A nanobody against the charged strands of a PepSY domain

A protein surface covered in carboxylates and lysines is already well served by water, and a binder must repay the cost of displacing that water. The site in this case, on a PepSY domain-containing protein from Pseudomonadota, posed that problem across several strands and their adjoining loops. All structures and binding effects described here were predicted by computation, and none was measured.

Target sequence: MHKTKTLLLTGILSLFSTAAFASPVPSEIYKPIGARTVKAHHQGSGEFEYEADLPSKRISIPSLAEKVIAYARSHGFQIVESKIKHDDADLKFKRGNQELDVSIEDKGHRIEYKADLDLDNH

Starting nanobody: QVQLVESGGGLVQPGGSLRLSCAASGFTFGFYEMIWVRQAPGKGPEWIAYIKGRRTVIRDDSTKGRFTISRDNAKNTLYLQMTSLKPEDTALYYCARGNHIRGKIDYRGPGTQVTVSS

Co-folded model of the target and the binder:
């Protein structure tokens, strides 16, 4: 485990709320409410993988896909492919040379939510 | 509608080089990960190389350092540069459109034969 941003806290703990900590999941990736994170890590230069599970009854896949699309658009992404079914969805977005891929799949007892953000895709 | 068409295979002597090409159509090529796969006679398919954007992965062991994957998004073309070819590289080589998130191949081409023999 590398040193985290805790070094930014070595001074004064009591009086300043600072934004010194970066989110482990990039803000471009929609995180469904109530999702349990399974994987969240960088994959080399500019690429981030996020995987989470949701209870299967929490939200329909089409509704979740619509939220993902709206969220991605609010971050400047344009949708380039959308396949939405009752039990799965594949979404691809671009923002300049950057890419965001999202996969949603009903696994029966859970919904599997996966995102791959590539901020350095040429 | 999706089409992948490989070319550049052939007969080559051990130690030789070949450059395989895969012409893609029917989808927005630059937004998809692409894979080279090979299948030797009597064997199952074996992925060789993967490219997404500018990130590349070559399967280690027998091909590392000898094979290079690249792409030209303006030409909708995927490449596999092979050097120091060995008889065990003899196989049908095909390109495939991958789905990294789902860990599968969506579409593949018919392949191009590479035969490495004296």
């Amino acid at each position: 485990m590398h040193k985290t941003k805790t070094l930014l806290l070595t001074g004064i703990l009591s009086l300043f709320s600072t934004a010194a900590f970066a989110s482990p999941v990039p803000s471009e990736i929609y995180k469904p409410i109530g999702a349990r994170t399974v994987k969240a890590h960088h994959q080399g230069s500019g690429e981030f993988e996020y995987e989470a599970d949701l209870p299967s009854k929490r939200i329909s896949i089409p509704s979740l896909a619509e939220k993902v699309i709206a969220y991605a658009r609010s971050h400047g992404f344009q949708i380039v492919e959308s396949k939405i079914k009752h039990d799965d969805a594949d979404l691809k977005f671009k923002r300049g040379n950057q890419e965001l891929d999202v996969s949603i799949e009903d696994k029966g007892h859970r919904i599997e939510y996966k995102a791959d953000l590539d901020l350095d895709n040429h | 509608q999706v089409q992948l068409v490989e070319s550049g295979g052939g007969l080559v002597q051990p130690g030789g080089s070949l450059r395989l090409s895969c012409a893609a159509s029917g989808f927005t090529f630059g937004f998809y990960e692409m894979i080279w796969v090979r299948q030797a006679p009597g064997k199952g398919p074996e992925w060789i190389a993967y490219i997404k954007g500018r990130r590349t992965v070559i399967r280690d062991d027998s091909t590392k350092g000898r094979f290079t994957i690249s792409r030209d998004n303006a030409k909708n073309t995927l490449y596999l540069q092979m050097t120091s070819l060995k008889p065990e590289d003899t196989a049908l080589y095909y390109c495939a459109r991958g789905n990294h998130i789902r860990g599968k191949i969506d579409y593949r081409g018919p392949g191009t034969q590479v035969t490495v023999s004296s």

Residues were numbered sequentially along each chain, without an antibody numbering scheme. Each variant was made from the running best and compared with it.

The first variant was F31W+G53R+I101L, with one substitution in each CDR. The starting design had no reliable placement, so the old residues had no assignable partners. The combination was expected to help and became the running best. Binder W31 grazed target K92, while binder R53 formed salt bridges with target E99 and D101 despite lying near that lysine. Binder L101 rested against target D101, S103, K114, A115 and D116, and its backbone hydrogen-bonded to K114. Both charge pairing and packing may have contributed.

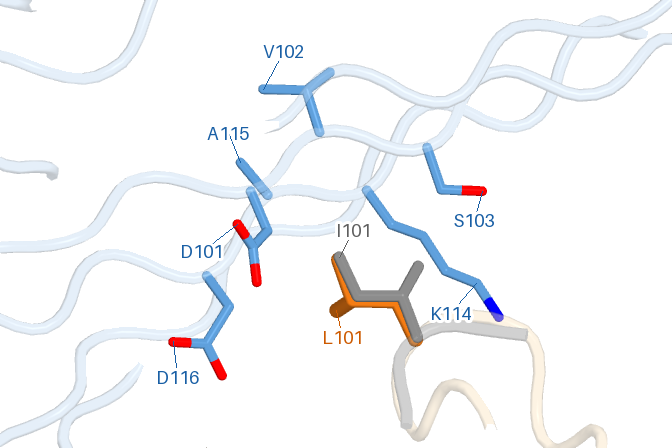
I101L beside target D101, S103, K114 and D116, with the old side chain gray, the new one orange and target residues blue. In every panel, a dashed line is a polar contact in that particular model; some don't hold up in repeat predictions, and the text doesn't count them.

L101Y replaced that CDR3 leucine, which lay across target S103 and K114. It was expected to hurt greatly. No dependable binding arrangement remained, suggesting that a rigid aromatic ring did not fit the leucine's space.

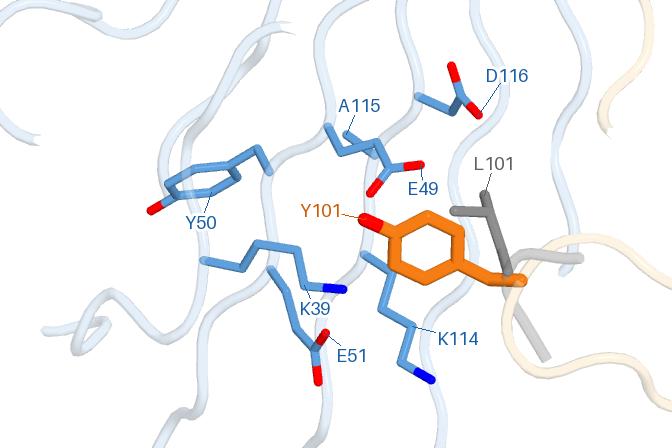
L101Y with target E49, K114, A115 and D116.

W31M+L101V+R102T altered the tryptophan near target K92, the same leucine, and a CDR3 arginine paired with target D88, D90 and E105. Together these were expected to hurt badly. The binder could not be placed reliably, perhaps because it had lost both a positive charge and some nonpolar reach.

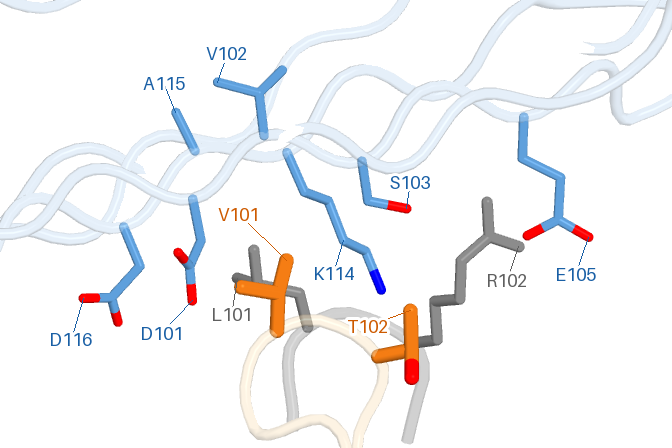
L101V+R102T with target D101, S103, E105 and K114.

In Y50L+R55Y+R102G, the CDR2 tyrosine had hydrogen-bonded to target E47, binder R55 had paired with target D118 and D120, and binder R102 had faced the acids around target D90. This variant was expected to hurt severely. Its placement was uncertain, plausibly because two separate acidic patches had lost their partners.

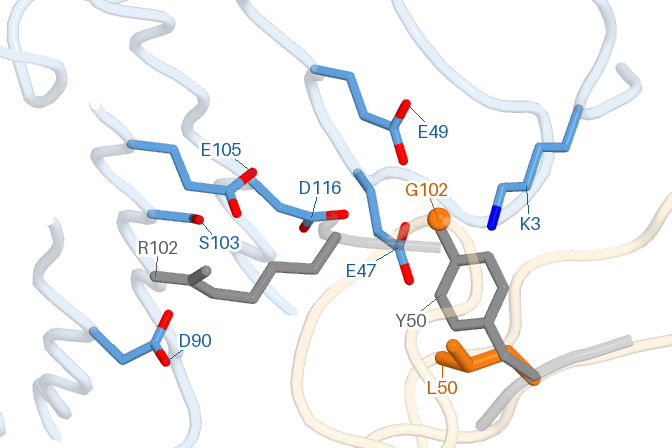
R102G+Y50L laid onto the earlier design's pose, with target E47, E49, D90 and E105.

K52R+R53K+H100K changed a lysine paired with target D101 and D116, an arginine paired with target E99 and D101, and a histidine hydrogen-bonded to target E49 and D116. The set was expected to hurt. Every new residue formed salt bridges: R52 with target E47, K53 with target E99 and D101, and K100 with target E47 and D116. However, the binder shifted and its R55 lost target D120, so the new pairings may have cost it some overall fit.

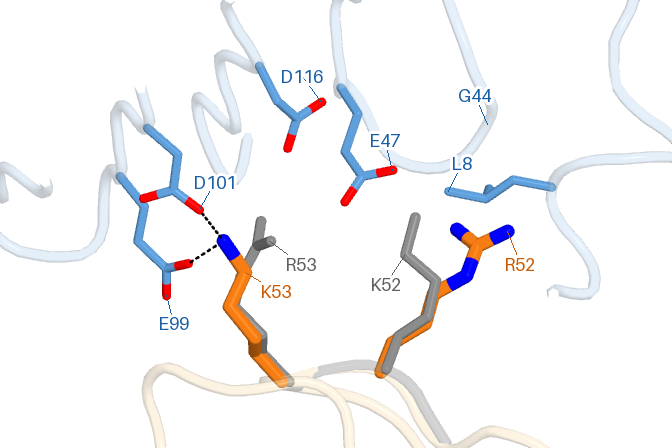
K52R+R53K with target E47, E99, D101 and D116, the old binder laid onto the new pose.

R53E+R54L+R55N replaced the run of CDR2 arginines, which had touched target N97, E99, D101, D118 and D120. It was expected to hurt greatly, and no credible complex emerged. Removing these cations and bringing a carboxylate toward the acids probably turned attraction into repulsion.

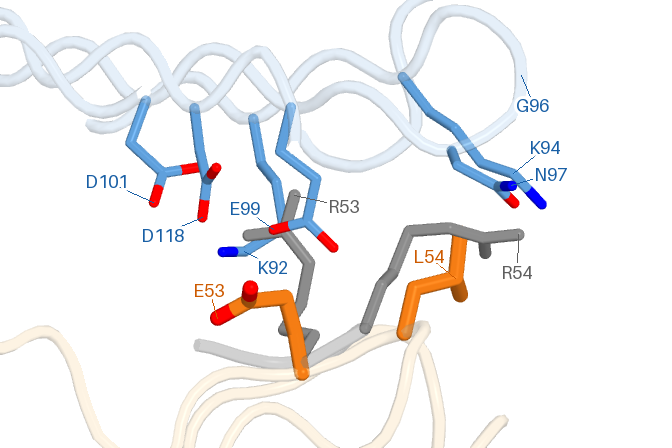
R53E+R54L with target K92, N97, E99 and D101.

R102K exchanged the arginine facing target D88, D90 and E105 for another cation. This substitution was expected to help and was carried forward. The lysine kept salt bridges to target D88 and E105 and hydrogen bonds to target S103 and the A89 backbone, and added one to the target I104 backbone. Its compact ammonium group may have fitted among these oxygens better than a broad guanidinium.

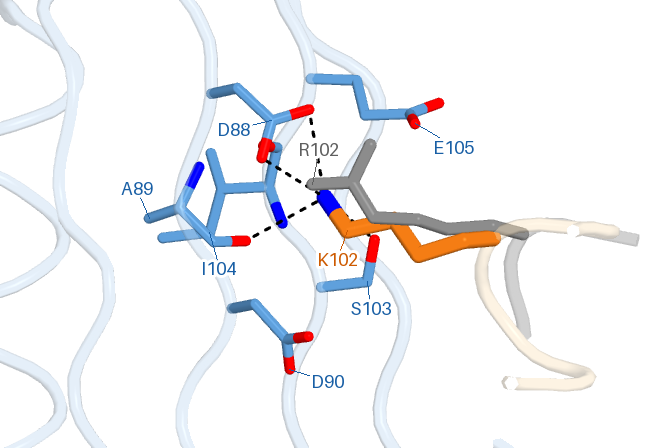
R102K with target D88, A89, D90, S103, I104 and E105.

L101Y was then tried on the new running best, where the leucine touched target V102 as well as its earlier partners. Again it was expected to hurt badly. The binder lost its defined position, strengthening the inference that tyrosine was too bulky here.

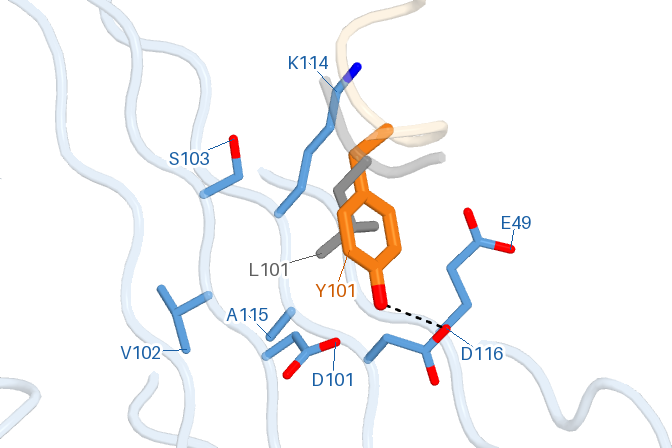
L101Y with target D101, V102, S103 and K114.

Y32F removed the hydroxyl from a CDR1 tyrosine that had no lasting target contact. It was expected to make little difference and was not kept. The phenylalanine likewise found no partner, so the hydroxyl apparently mattered little in this arrangement.

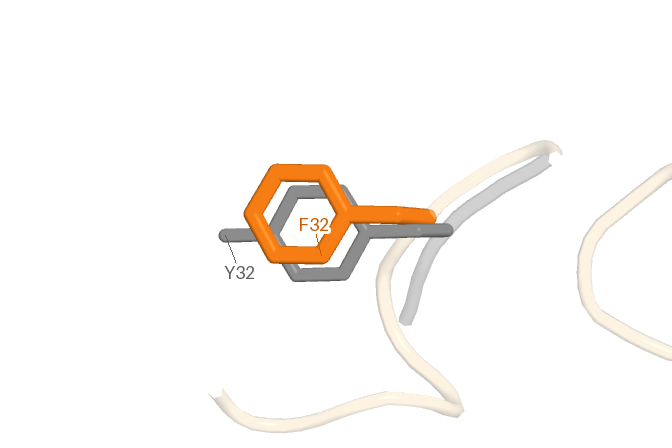
Y32F, with no target residue close enough to be drawn.

R54K+R55G+L101G changed an arginine lying against target N97 and E99, another paired with target D118 and D120, and the CDR3 leucine. The expectation was that it would hurt severely. No reliable complex was obtained, probably because the glycines removed contacting side chains and loosened two loops.

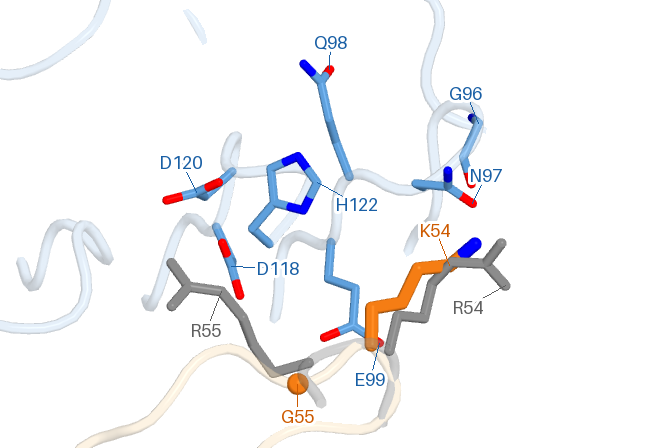
R54K+R55G laid onto the earlier design's pose, with target N97, E99, D118 and D120.

R53G restored the starting residue in place of the arginine bridging target E99 and D101. The reversion was expected to hurt. Glycine made no lasting contact, and the binder shifted, bringing its W31 against target V80 and K94 while its Y50 lost hydrogen bonds. This isolated the arginine's value, which likely came from its salt bridges.

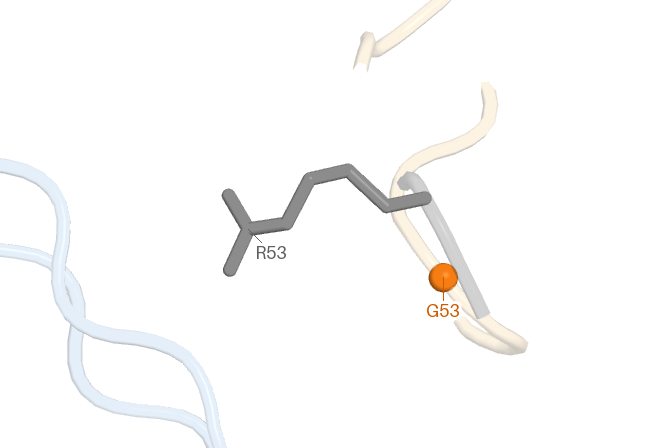
R53G with the old binder laid onto the new pose and no target residue close enough to be drawn.

R54H+H100K+L101Q replaced the arginine beside target N97, the histidine bonded to target E49 and D116, and the leucine over target V102 and A115. This too was expected to hurt. Binder H54 stayed against target N97 and E99, and binder K100 paired with target E49 but lost D116. Binder Q101 hydrogen-bonded to the target backbone yet packed less widely, suggesting that polar bonds were a poor trade for nonpolar cover.

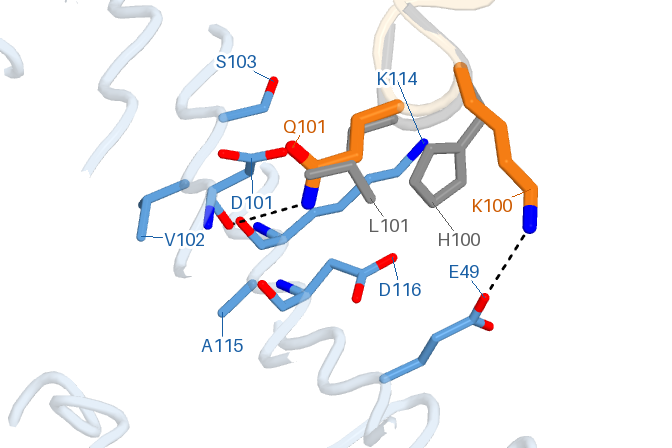
L101Q+H100K with target E49, D101, S103, K114 and D116.

R54T+H100Y+K102H changed the same arginine and histidine, along with the lysine held between target D88 and E105. It was expected to hurt greatly, leaving the binder's position unresolved. Histidine, shorter and mostly neutral, was probably a weak replacement for lysine, although the other substitutions could have shared the blame.

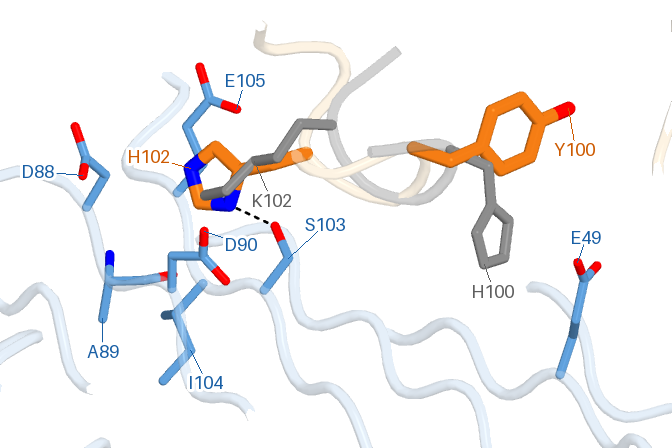
K102H+H100Y with target E49, D88, D90 and E105.

R53H+R54Q+R55N put largely neutral polar residues where the CDR2 arginines had met target E99, D101, D118 and D120. These were expected to hurt badly. In a shifted complex, binder H53 hydrogen-bonded to target E99 and binder Q54 to the target N97 backbone, while binder N55 had no consistent partner. Hydrogen bonds apparently could not replace the lost salt bridges.

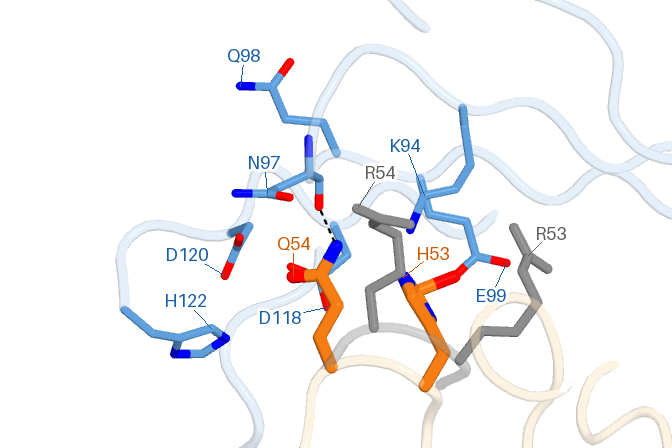
R54Q+R53H with target N97, E99, D118 and D120.

R54K alone replaced the arginine that hydrogen-bonded to target N97 and the G96 backbone. It was expected neither to help nor to hurt appreciably, and the running best stood. Lysine lost those bonds but still lay against target N97 and E99 and kept a backbone hydrogen bond to E99, so the guanidinium seemed dispensable.

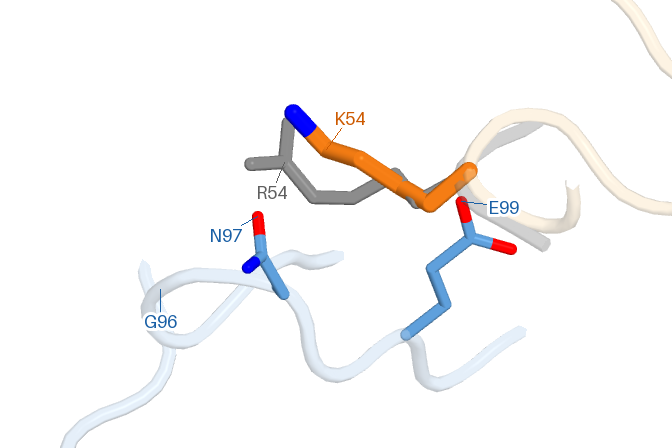
R54K with target G96, N97 and E99.

H100Y enlarged the ring that hydrogen-bonded to target E49 and D116. The substitution was expected to hurt. Tyrosine kept a bond to target E49 and reached target L7, but lost D116 as the binder moved. The longer side chain may have been unable to serve both acids.

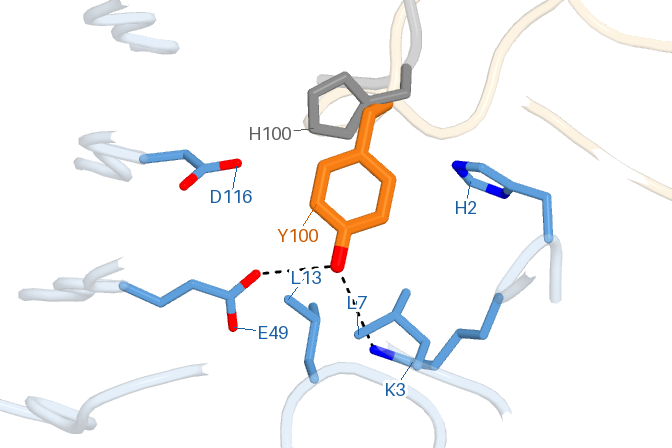
H100Y with target L7, E49 and D116.

F29L+Y32F+K52R changed two CDR1 aromatics without lasting target contacts and the lysine paired with target D101 and D116. It was expected to help greatly and became the running best. The binder settled differently, with its F32 against target V80, E81 and K92 and its R52 bridging target E47 and D116. Binder W31 gained contact with target K94 and a backbone hydrogen bond to K92, and binder E33 no longer lay near the like charge of target D101. Binder L29 still had no regular partner. Since Y32F alone had been neutral and K52R had appeared in an unfavorable variant, the benefit may have depended on the combination and its new orientation.

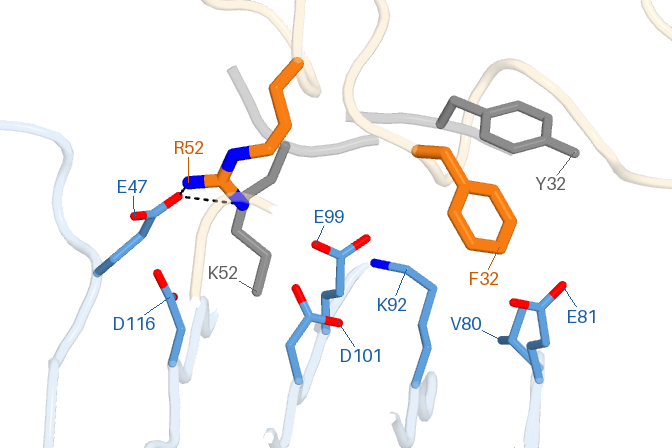
K52R+Y32F with target E47, V80, E81, K92 and D116.

R53A+R54Y+K102A removed cations now paired, respectively, with target E99 and D118, with D120, and with D88 and D90. This was expected to hurt severely. The replacements only brushed the target, and the binder shifted, its F32 leaving target V80. The lost salt bridges had probably helped hold CDR1 in place as well.

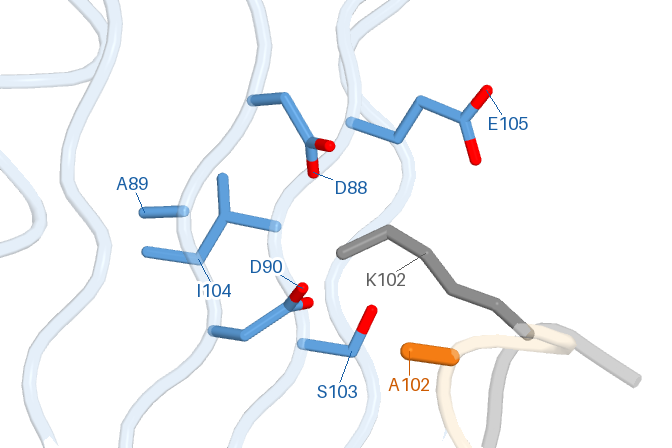
K102A with target D88, D90, S103 and E105.

The best design overall carried F29L+F31W+Y32F+K52R+G53R+I101L+R102K. It had a confidently modelled interface and was predicted to bind far better than the start.

Final sequence: QVQLVESGGGLVQPGGSLRLSCAASGFTLGWFEMIWVRQAPGKGPEWIAYIRRRRTVIRDDSTKGRFTISRDNAKNTLYLQMTSLKPEDTALYYCARGNHLKGKIDYRGPGTQVTVSS

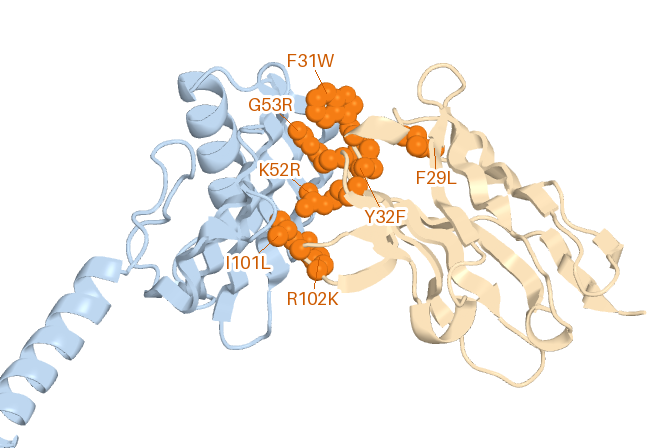
The whole final complex, with the target pale blue, the binder pale orange and side chains that differ from the start as orange spheres.

The predictions favored a binder that met this target's acids with well-placed cations and covered the nonpolar stretches between them. In CDR2, this meant R52 against target E47 and D116, R53 against target E99 and D118, and R54 against target D120, although lysine had served about equally at binder position 54 in the earlier orientation. In CDR3, they favored H100 for hydrogen bonding to target D116, L101 for packing across target V102, S103, K114 and A115, and lysine over arginine at binder position 102, near target D88 and D90. In CDR1, the aromatic W31 and F32 covered target V80 and neighboring lysines, though neither was shown to help alone. The predictions disfavored tyrosine at binder positions 100 and 101, combinations that shrank the leucine or made it polar, and variants that stripped positive charge from CDR2 or binder position 102.